Side-chain swaps in a minibinder against Ignicoccus hydrogenase maturation protease

Target, hydrogenase maturation protease from Ignicoccus: MKVLAFIASSLHEQSYALLNLFEVELKDKLEEMGVKVVDASADAPTVVDLIKEANPEEIVLVGVSLSRKEPGVYVYKPKPKEVRDYYELATLARATLTGYLDISALIDGIQVFAPELLEKMIVVECVPPCKDLKEKVLEVLKAS

Starting binder: HPPGWPPEEALEFLEIIVKRRAFRYASVKVVLNLIFAVVYAGEDNAPDKEEFYEEVIKILEKHAGDDEGMKEAIEVYKERLEELKNQ

Here is the predicted structure of the unmutated complex.
Amino acid sequence: MKVLAFIASSLHEQSYALLNLFEVELKDKLEEMGVKVVDASADAPTVVDLIKEANPEEIVLVGVSLSRKEPGVYVYKPKPKEVRDYYELATLARATLTGYLDISALIDGIQVFAPELLEKMIVVECVPPCKDLKEKVLEVLKAS
Amino acid sequence: HPPGWPPEEALEFLEIIVKRRAFRYASVKVVLNLIFAVVYAGEDNAPDKEEFYEEVIKILEKHAGDDEGMKEAIEVYKERLEELKNQ
Repeated sequence: MKVLAFIASSLHEQSYALLNLFEVELKDKLEEMGVKVVDASADAPTVVDLIKEANPEEIVLVGVSLSRKEPGVYVYKPKPKEVRDYYELATLARATLTGYLDISALIDGIQVFAPELLEKMIVVECVPPCKDLKEKVLEVLKAS
Repeated sequence: HPPGWPPEEALEFLEIIVKRRAFRYASVKVVLNLIFAVVYAGEDNAPDKEEFYEEVIKILEKHAGDDEGMKEAIEVYKERLEELKNQ
């Protein structure tokens, strides 16, 4: 089974548009592909719970970000932050439970609560205007 | 060595994390490491370490249920508390 998890945030208009893309526009196609869609617009422990209930072999995490300068759709495996001692782990955990999660904060929270999920994960990150996002997501889901 | 947290903030945060649903699905190692990390962040700044560990144990026992990682953490801090009492 494959899971598509998306982060829709009201802080970014194109991030919020992911709700319509995955739960309306692509709903039937994703069901035909056997893909479980998860709304990951929650804190990391909640998202981990939803993902683990599906018991996926592969996870595609989709979100909109301003972390890169140039517009585009970026596909990568998440890289865990280096955590050298207990103080750094506690600090990372604290940071993941405050405010709205963006894609980076959710990855950090998954590292804290369920680091084994990162090994099954591919991230599809969009820096707006996200023209190719739909096609890239479908490509990643088919290839995996 | 970064500065620690105020012990009352560490205790408050400990309760927040052990209440989380995802903690129930975590491996024993993940649960233990996270509890140890949060308690470590506050313990050096605790003026009374016996009282601090007593509060840690109370929080863990309140939320442990059947979680094996939390049960193991409770035993660790009970042992540390006993060691402090015998110094």

All structures and binding outcomes here are predictions, with no experimental measurements behind them.

Trial 1. The starting binder, as the first template, received F13Y in helix 1, A22R in helix 2 and A37R in helix 3. The result was far inferior by the score. F13 had rested against target A93, R94 and L97, A22 against target P45 and V48, and A37 against target Y86, L89 and A90. The variant could not be placed reliably on the target. Long, charged arginines probably fitted poorly where alanines had met largely nonpolar surfaces, although no single swap could be blamed.

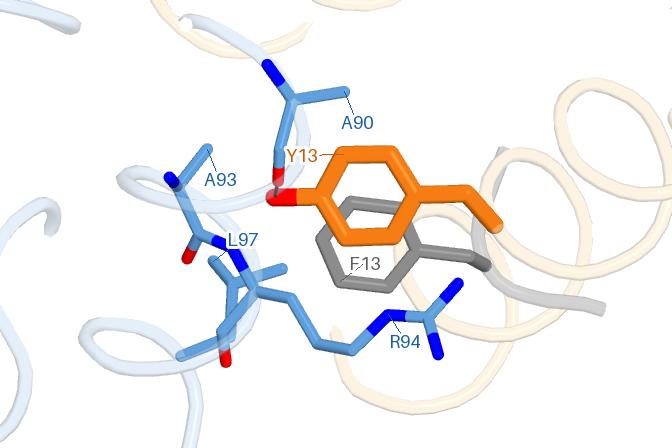
F13Y beside target A90, A93, R94 and L97, with the old side chain in gray, the new one in orange and target residues in blue. In every panel, a dashed line is a polar contact in that particular model; the description keeps to bonds found in a majority of the models.

Trial 2. W5E in the N-terminal loop and V30Y in helix 3 were together predicted to be severely damaging. In the template, W5 lay against target A90 and R94, and V30 touched target P115. No dependable binding geometry remained afterward. Glutamate could in principle pair with the target arginine, but it lacks the broad face of tryptophan. That loss, or crowding by the new tyrosine, may have been responsible.

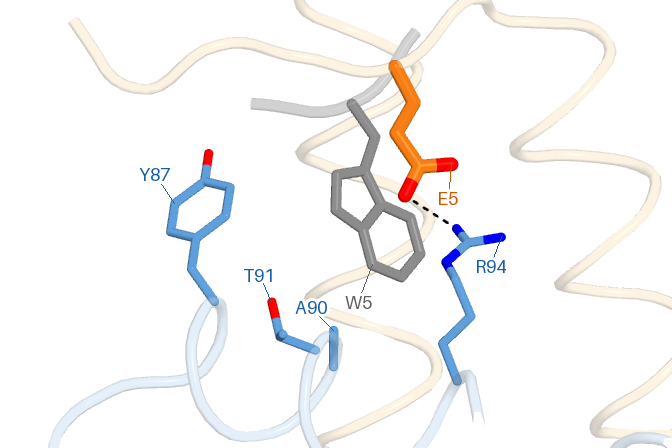
W5E with target Y87, A90, T91 and R94.

Trial 3. P2I, in the N-terminal loop, was inferior by the score. P2 had leaned on the ring of target Y87, and with isoleucine the binder's placement became uncertain. A branched hydrophobic side chain was apparently a poor substitute for compact proline here.

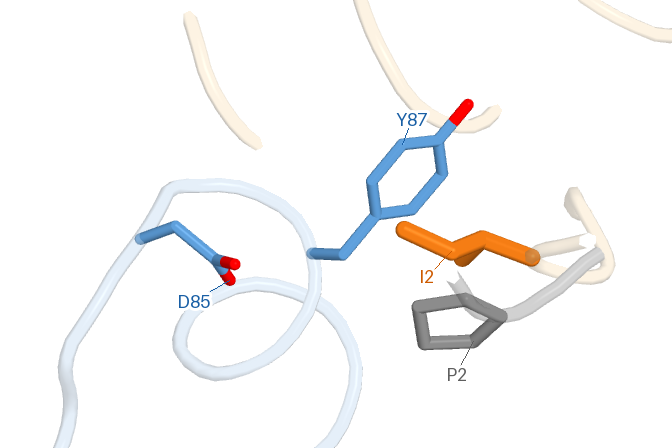
P2I with target D85 and Y87.

Trial 4. The helix 3 swap A37I was predicted to be highly damaging. The alanine methyl had nestled among target Y86, L89 and A90, and the variant gave no trustworthy complex. The site probably had little spare room, which would also fit the result with arginine in trial 1.

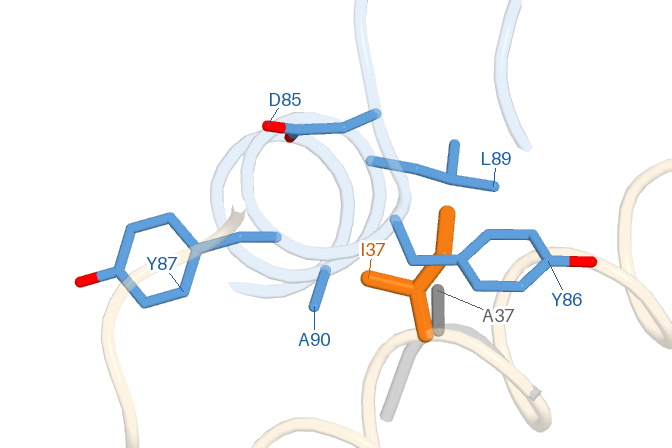
A37I overlaid on the template's pose, near target Y86, Y87, L89 and A90.

Trial 5. V38D, also in helix 3, was far inferior by the score. V38 had only grazed target A90, yet aspartate left the binder without a well-defined position. So marginal a contact did not explain the drop. The cost may have come from putting a charge in a sheltered spot or from destabilizing the helix.

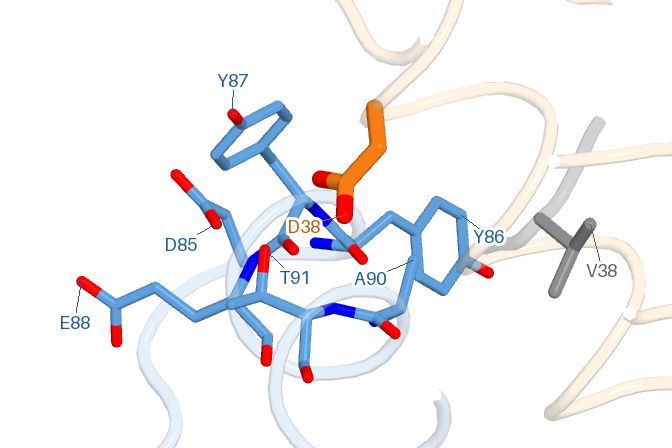
V38D overlaid on the template's pose, near target Y87, E88, A90 and T91.

Trial 6. The loop swap W5M was predicted to be strongly damaging. Tryptophan had covered target A90 and R94, whereas the methionine variant had no credible docked arrangement. Hydrophobic character alone seemed insufficient. A flat indole can stack against an arginine, which neither methionine nor the earlier glutamate could reproduce.

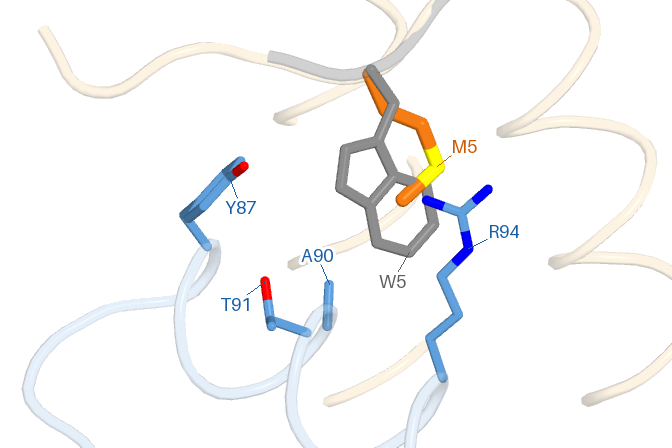
W5M overlaid on the template's pose, near target Y87, A90, T91 and R94.

Trial 7. R20I, in the loop before helix 2, was combined with A41W in helix 3, and the pair was far inferior by the score. R20 had formed a salt bridge with target D43 and lain against target P45, while A41 had just brushed target A90. The new complex was too uncertain to interpret. Removing the charge pair and inserting a bulky ring were both plausible causes.

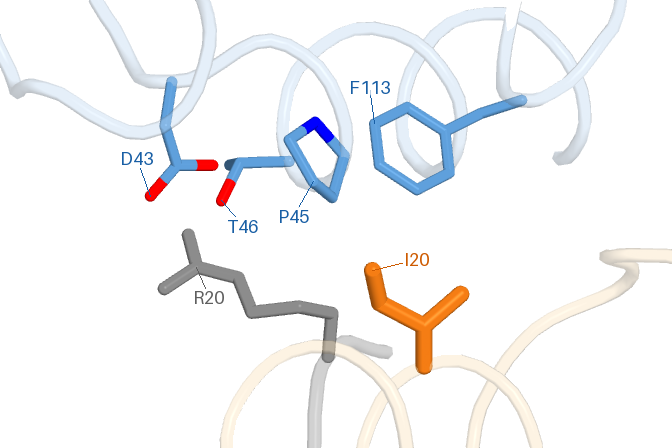
R20I with target D43, P45, T46 and F113.

Trial 8. R21E and F23R in helix 2, with L34F in helix 3, were predicted to be very damaging. R21 had made salt bridges to target D49 and E53, F23 had lightly touched target F113, and L34 had sat against target V112 and F113. No reliable bound model emerged. Glutamate would be expected to repel the acidic patch, but its effect could not be separated from those of the other swaps.

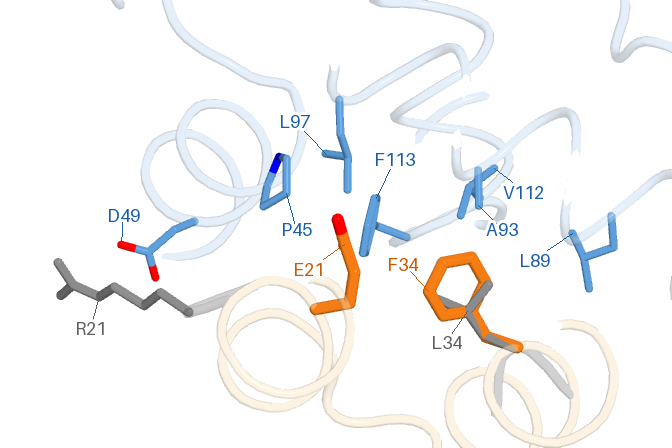
L34F and R21E overlaid on the template's pose, near target P45, D49, L89, V112 and F113.

Trial 9. F13L and I17L in helix 1, with Y25N in helix 2, were superior by the score and became the template. L13 kept the contact with target R94 but gave up those with A93 and L97. Where I17 had scarcely reached target L97, L17 packed against both L97 and F113. N25 retained the packing and backbone hydrogen bond with target K52, and it hydrogen-bonded to target D49, which tyrosine had only rested against. Binder A22 also gained contact with target F113. Better nonpolar fit and a polar partner for the aspartate may both have helped, but the swaps were not tested separately.

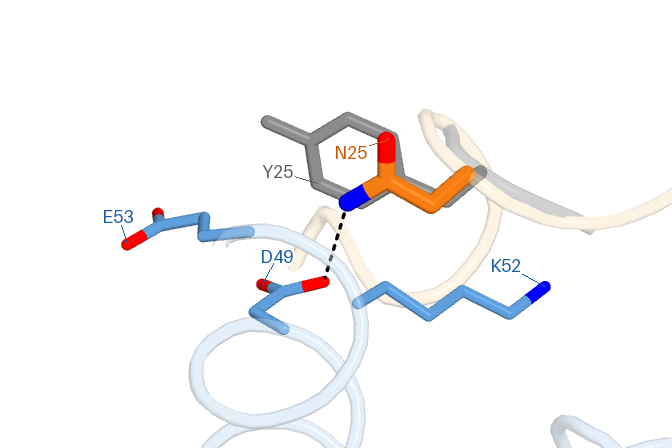
Y25N with target D49, K52 and E53.

Trial 10. L13Y, in helix 1 of the new template, was inferior by the score. Leucine had touched target R94. Tyrosine spread across target A93, R94 and L97 and hydrogen-bonded to the backbone of A93 and R94. These richer contacts did not explain the decline, though burying the hydroxyl or accommodating the ring may have carried a cost.

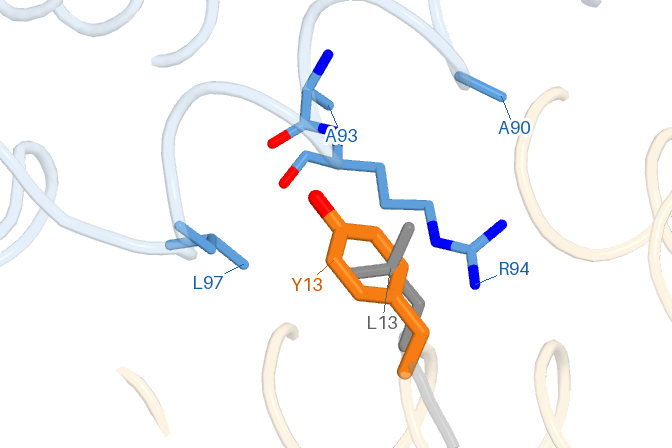
L13Y with target A90, A93, R94 and L97.

Trial 11. Y40V in helix 3 was predicted to be severely damaging. Tyrosine had engaged both Y86 and Y87 of the target, while valine reached only Y87. The short side chain probably could not span this aromatic pair, and valine's modest helix propensity may have added to the penalty.

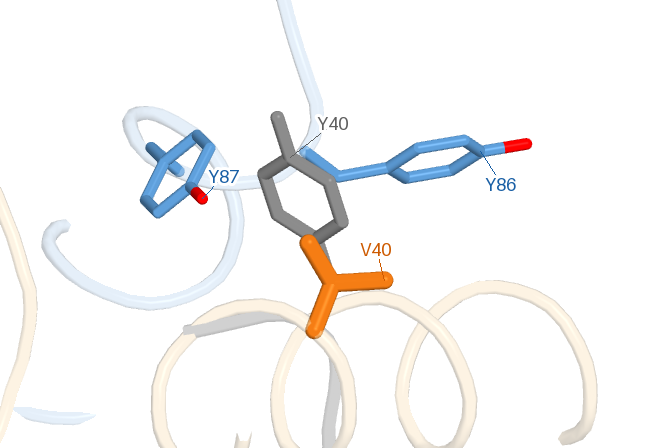
Y40V with target Y86 and Y87.

Trial 12. F36L in helix 3 was predicted to be advantageous and was carried forward. Leucine lay against target Y86 as phenylalanine had, while binder A37 lost its contact with target A90. The contacts offered no clear reason for the gain, but they suggested that this position did not need an aromatic ring.

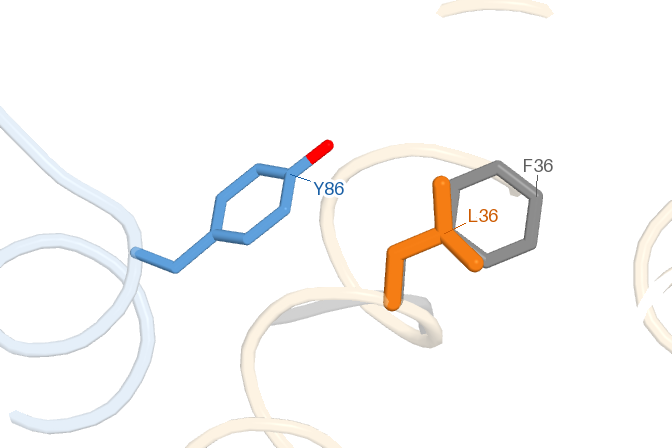
F36L with target Y86.

Trial 13. The loop swap P2N was superior by the score and joined the template. By this stage P2 had no persistent contact with the target, whereas N2 settled against target Y87. Elsewhere, binder R21 gained packing with target D49, and binder A22 gained contact with target V48 and a backbone hydrogen bond to D49. Binder N25 lost its backbone hydrogen bond to target K52. Given the earlier result with isoleucine, a small polar residue may have suited this loop, although the templates differed.

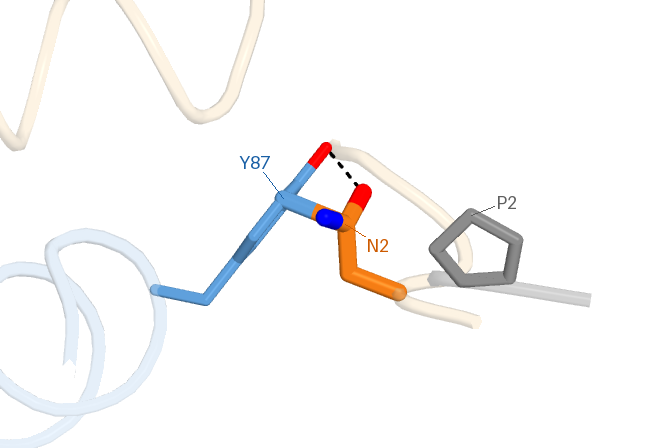
P2N with target Y87.

Trial 14. K29S in helix 3 was predicted to be damaging. Neither residue consistently touched the target, but other contacts shifted. Binder A22 traded target V48 for F113, binder R24 formed a salt bridge with target E53, and binder N33 hydrogen-bonded to target Y86. Binder R20 and R21 lost their packing with target P45 and D49, respectively. Serine favors helices less than lysine does, so an indirect structural effect was possible.

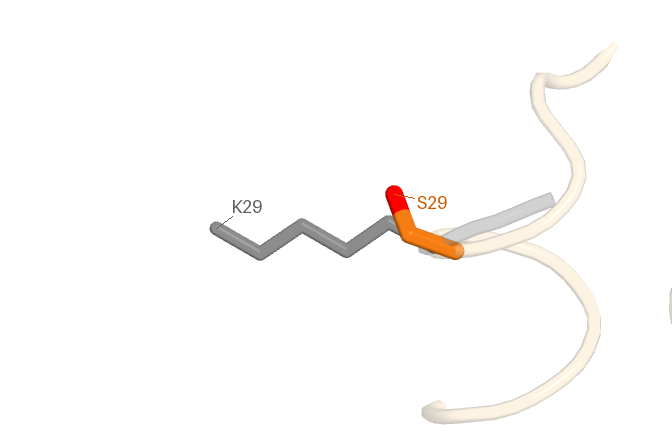
K29S, with no target residue close enough to be drawn.

Trial 15. R21K and A22S in helix 2, with L34K in helix 3, were far inferior by the score. R21 had lain against target D49, and A22 had touched target P45 and V48 while making a backbone hydrogen bond to D49. L34 had occupied the patch formed by target L89, V112 and F113. The variant had no convincing placement. A lysine charge on that hydrophobic patch was a likely cause, though the other swaps may have contributed.

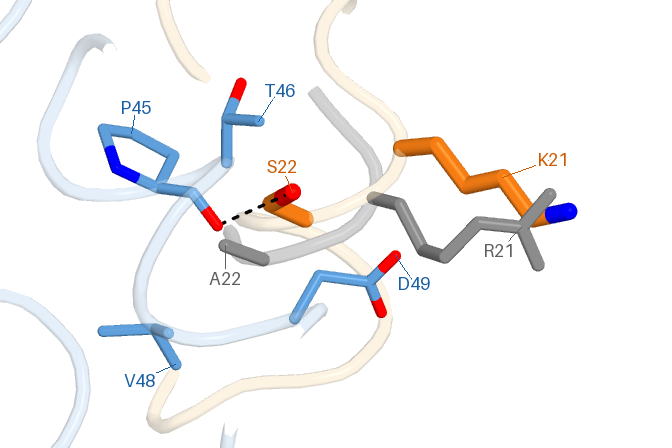
A22S and R21K with target P45, T46, V48 and D49.

Trial 16. L32K in helix 3 was predicted to be highly damaging. The position had no lasting target contact before or after. Binder N25 regained its backbone hydrogen bond to target K52, and binder N33 bonded to target Y86. However, binder R20, R21 and A22 lost their packing with target P45, D49 and V48, respectively. Trial 14 had shown the same losses, hinting that the swap indirectly unsettled the region around the start of helix 2.

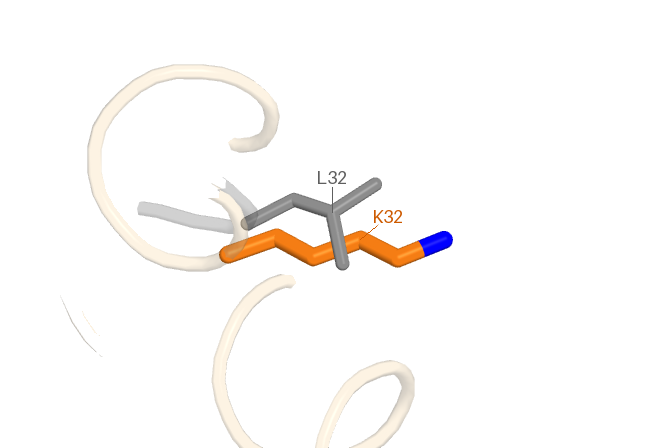
L32K, with no target residue near enough to show.

Trial 17. V31Q and L32K, both in helix 3, were together superior by the score and were kept. Neither position held a steady target contact in either design. Binder L13 gained target L97, and binder A22 and F23 both gained target F113. The salt bridge from binder E9 to target R94 disappeared, as did the contact of A22 with target V48 and its backbone hydrogen bond to D49. Because L32K alone had fared so poorly on the same template, V31Q appeared to account for the reversal, perhaps by altering how the helices sat together. V31Q was never tried alone.

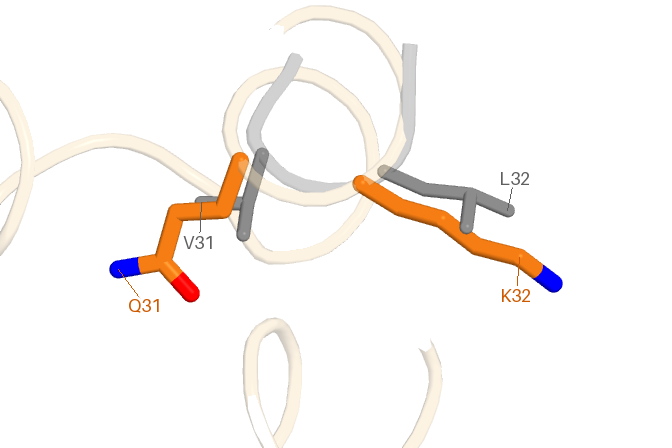
V31Q and L32K, with no target residue close enough to appear.

The design from trial 17 was the best overall, far superior to the start by the score and with a confidently predicted interface. It carried P2N, F13L, I17L, Y25N, V31Q, L32K and F36L.

Final binder: HNPGWPPEEALELLEILVKRRAFRNASVKVQKNLILAVVYAGEDNAPDKEEFYEEVIKILEKHAGDDEGMKEAIEVYKERLEELKNQ

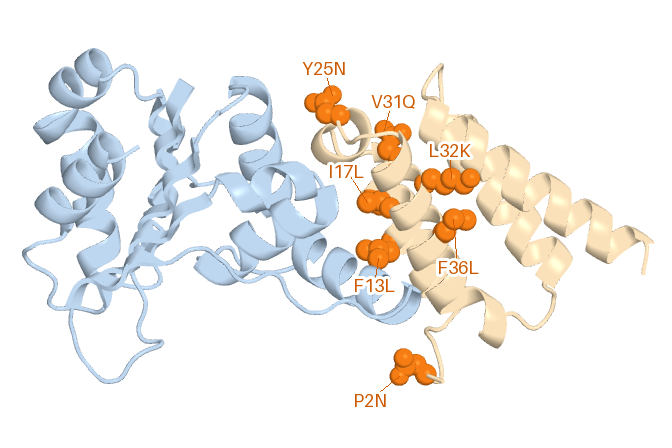
The whole final complex, with the target in pale blue, the binder in pale orange and side chains that differ from the start as orange spheres.

The predictions favored a binder that covered the target helix from Y86 to L97 with side chains of well-matched size. Single swaps supported large aromatics at binder W5, against target Y87, A90 and R94, and at binder Y40, across target Y86 and Y87. They also favored a small alanine at binder position 37, and leucine over tyrosine at 13 and over phenylalanine at 36.

Other preferences rested on modelled contacts and combined swaps. Nonpolar binder residues L17, A22, F23, V30 and L34 gathered around target F113. The target's acidic D43, D49 and E53 were met by binder R20 and R21, with binder N25 adding a hydrogen bond to D49.

The predictions disfavored bulk at binder position 37, aspartate at 38, and isoleucine at 2, where asparagine did better. They also disfavored combinations that removed the arginines at 20 or 21 or put charge at 22 or 34. Away from the interface, they preferred lysine to serine at 29 and accepted lysine at 32 only alongside glutamine at 31.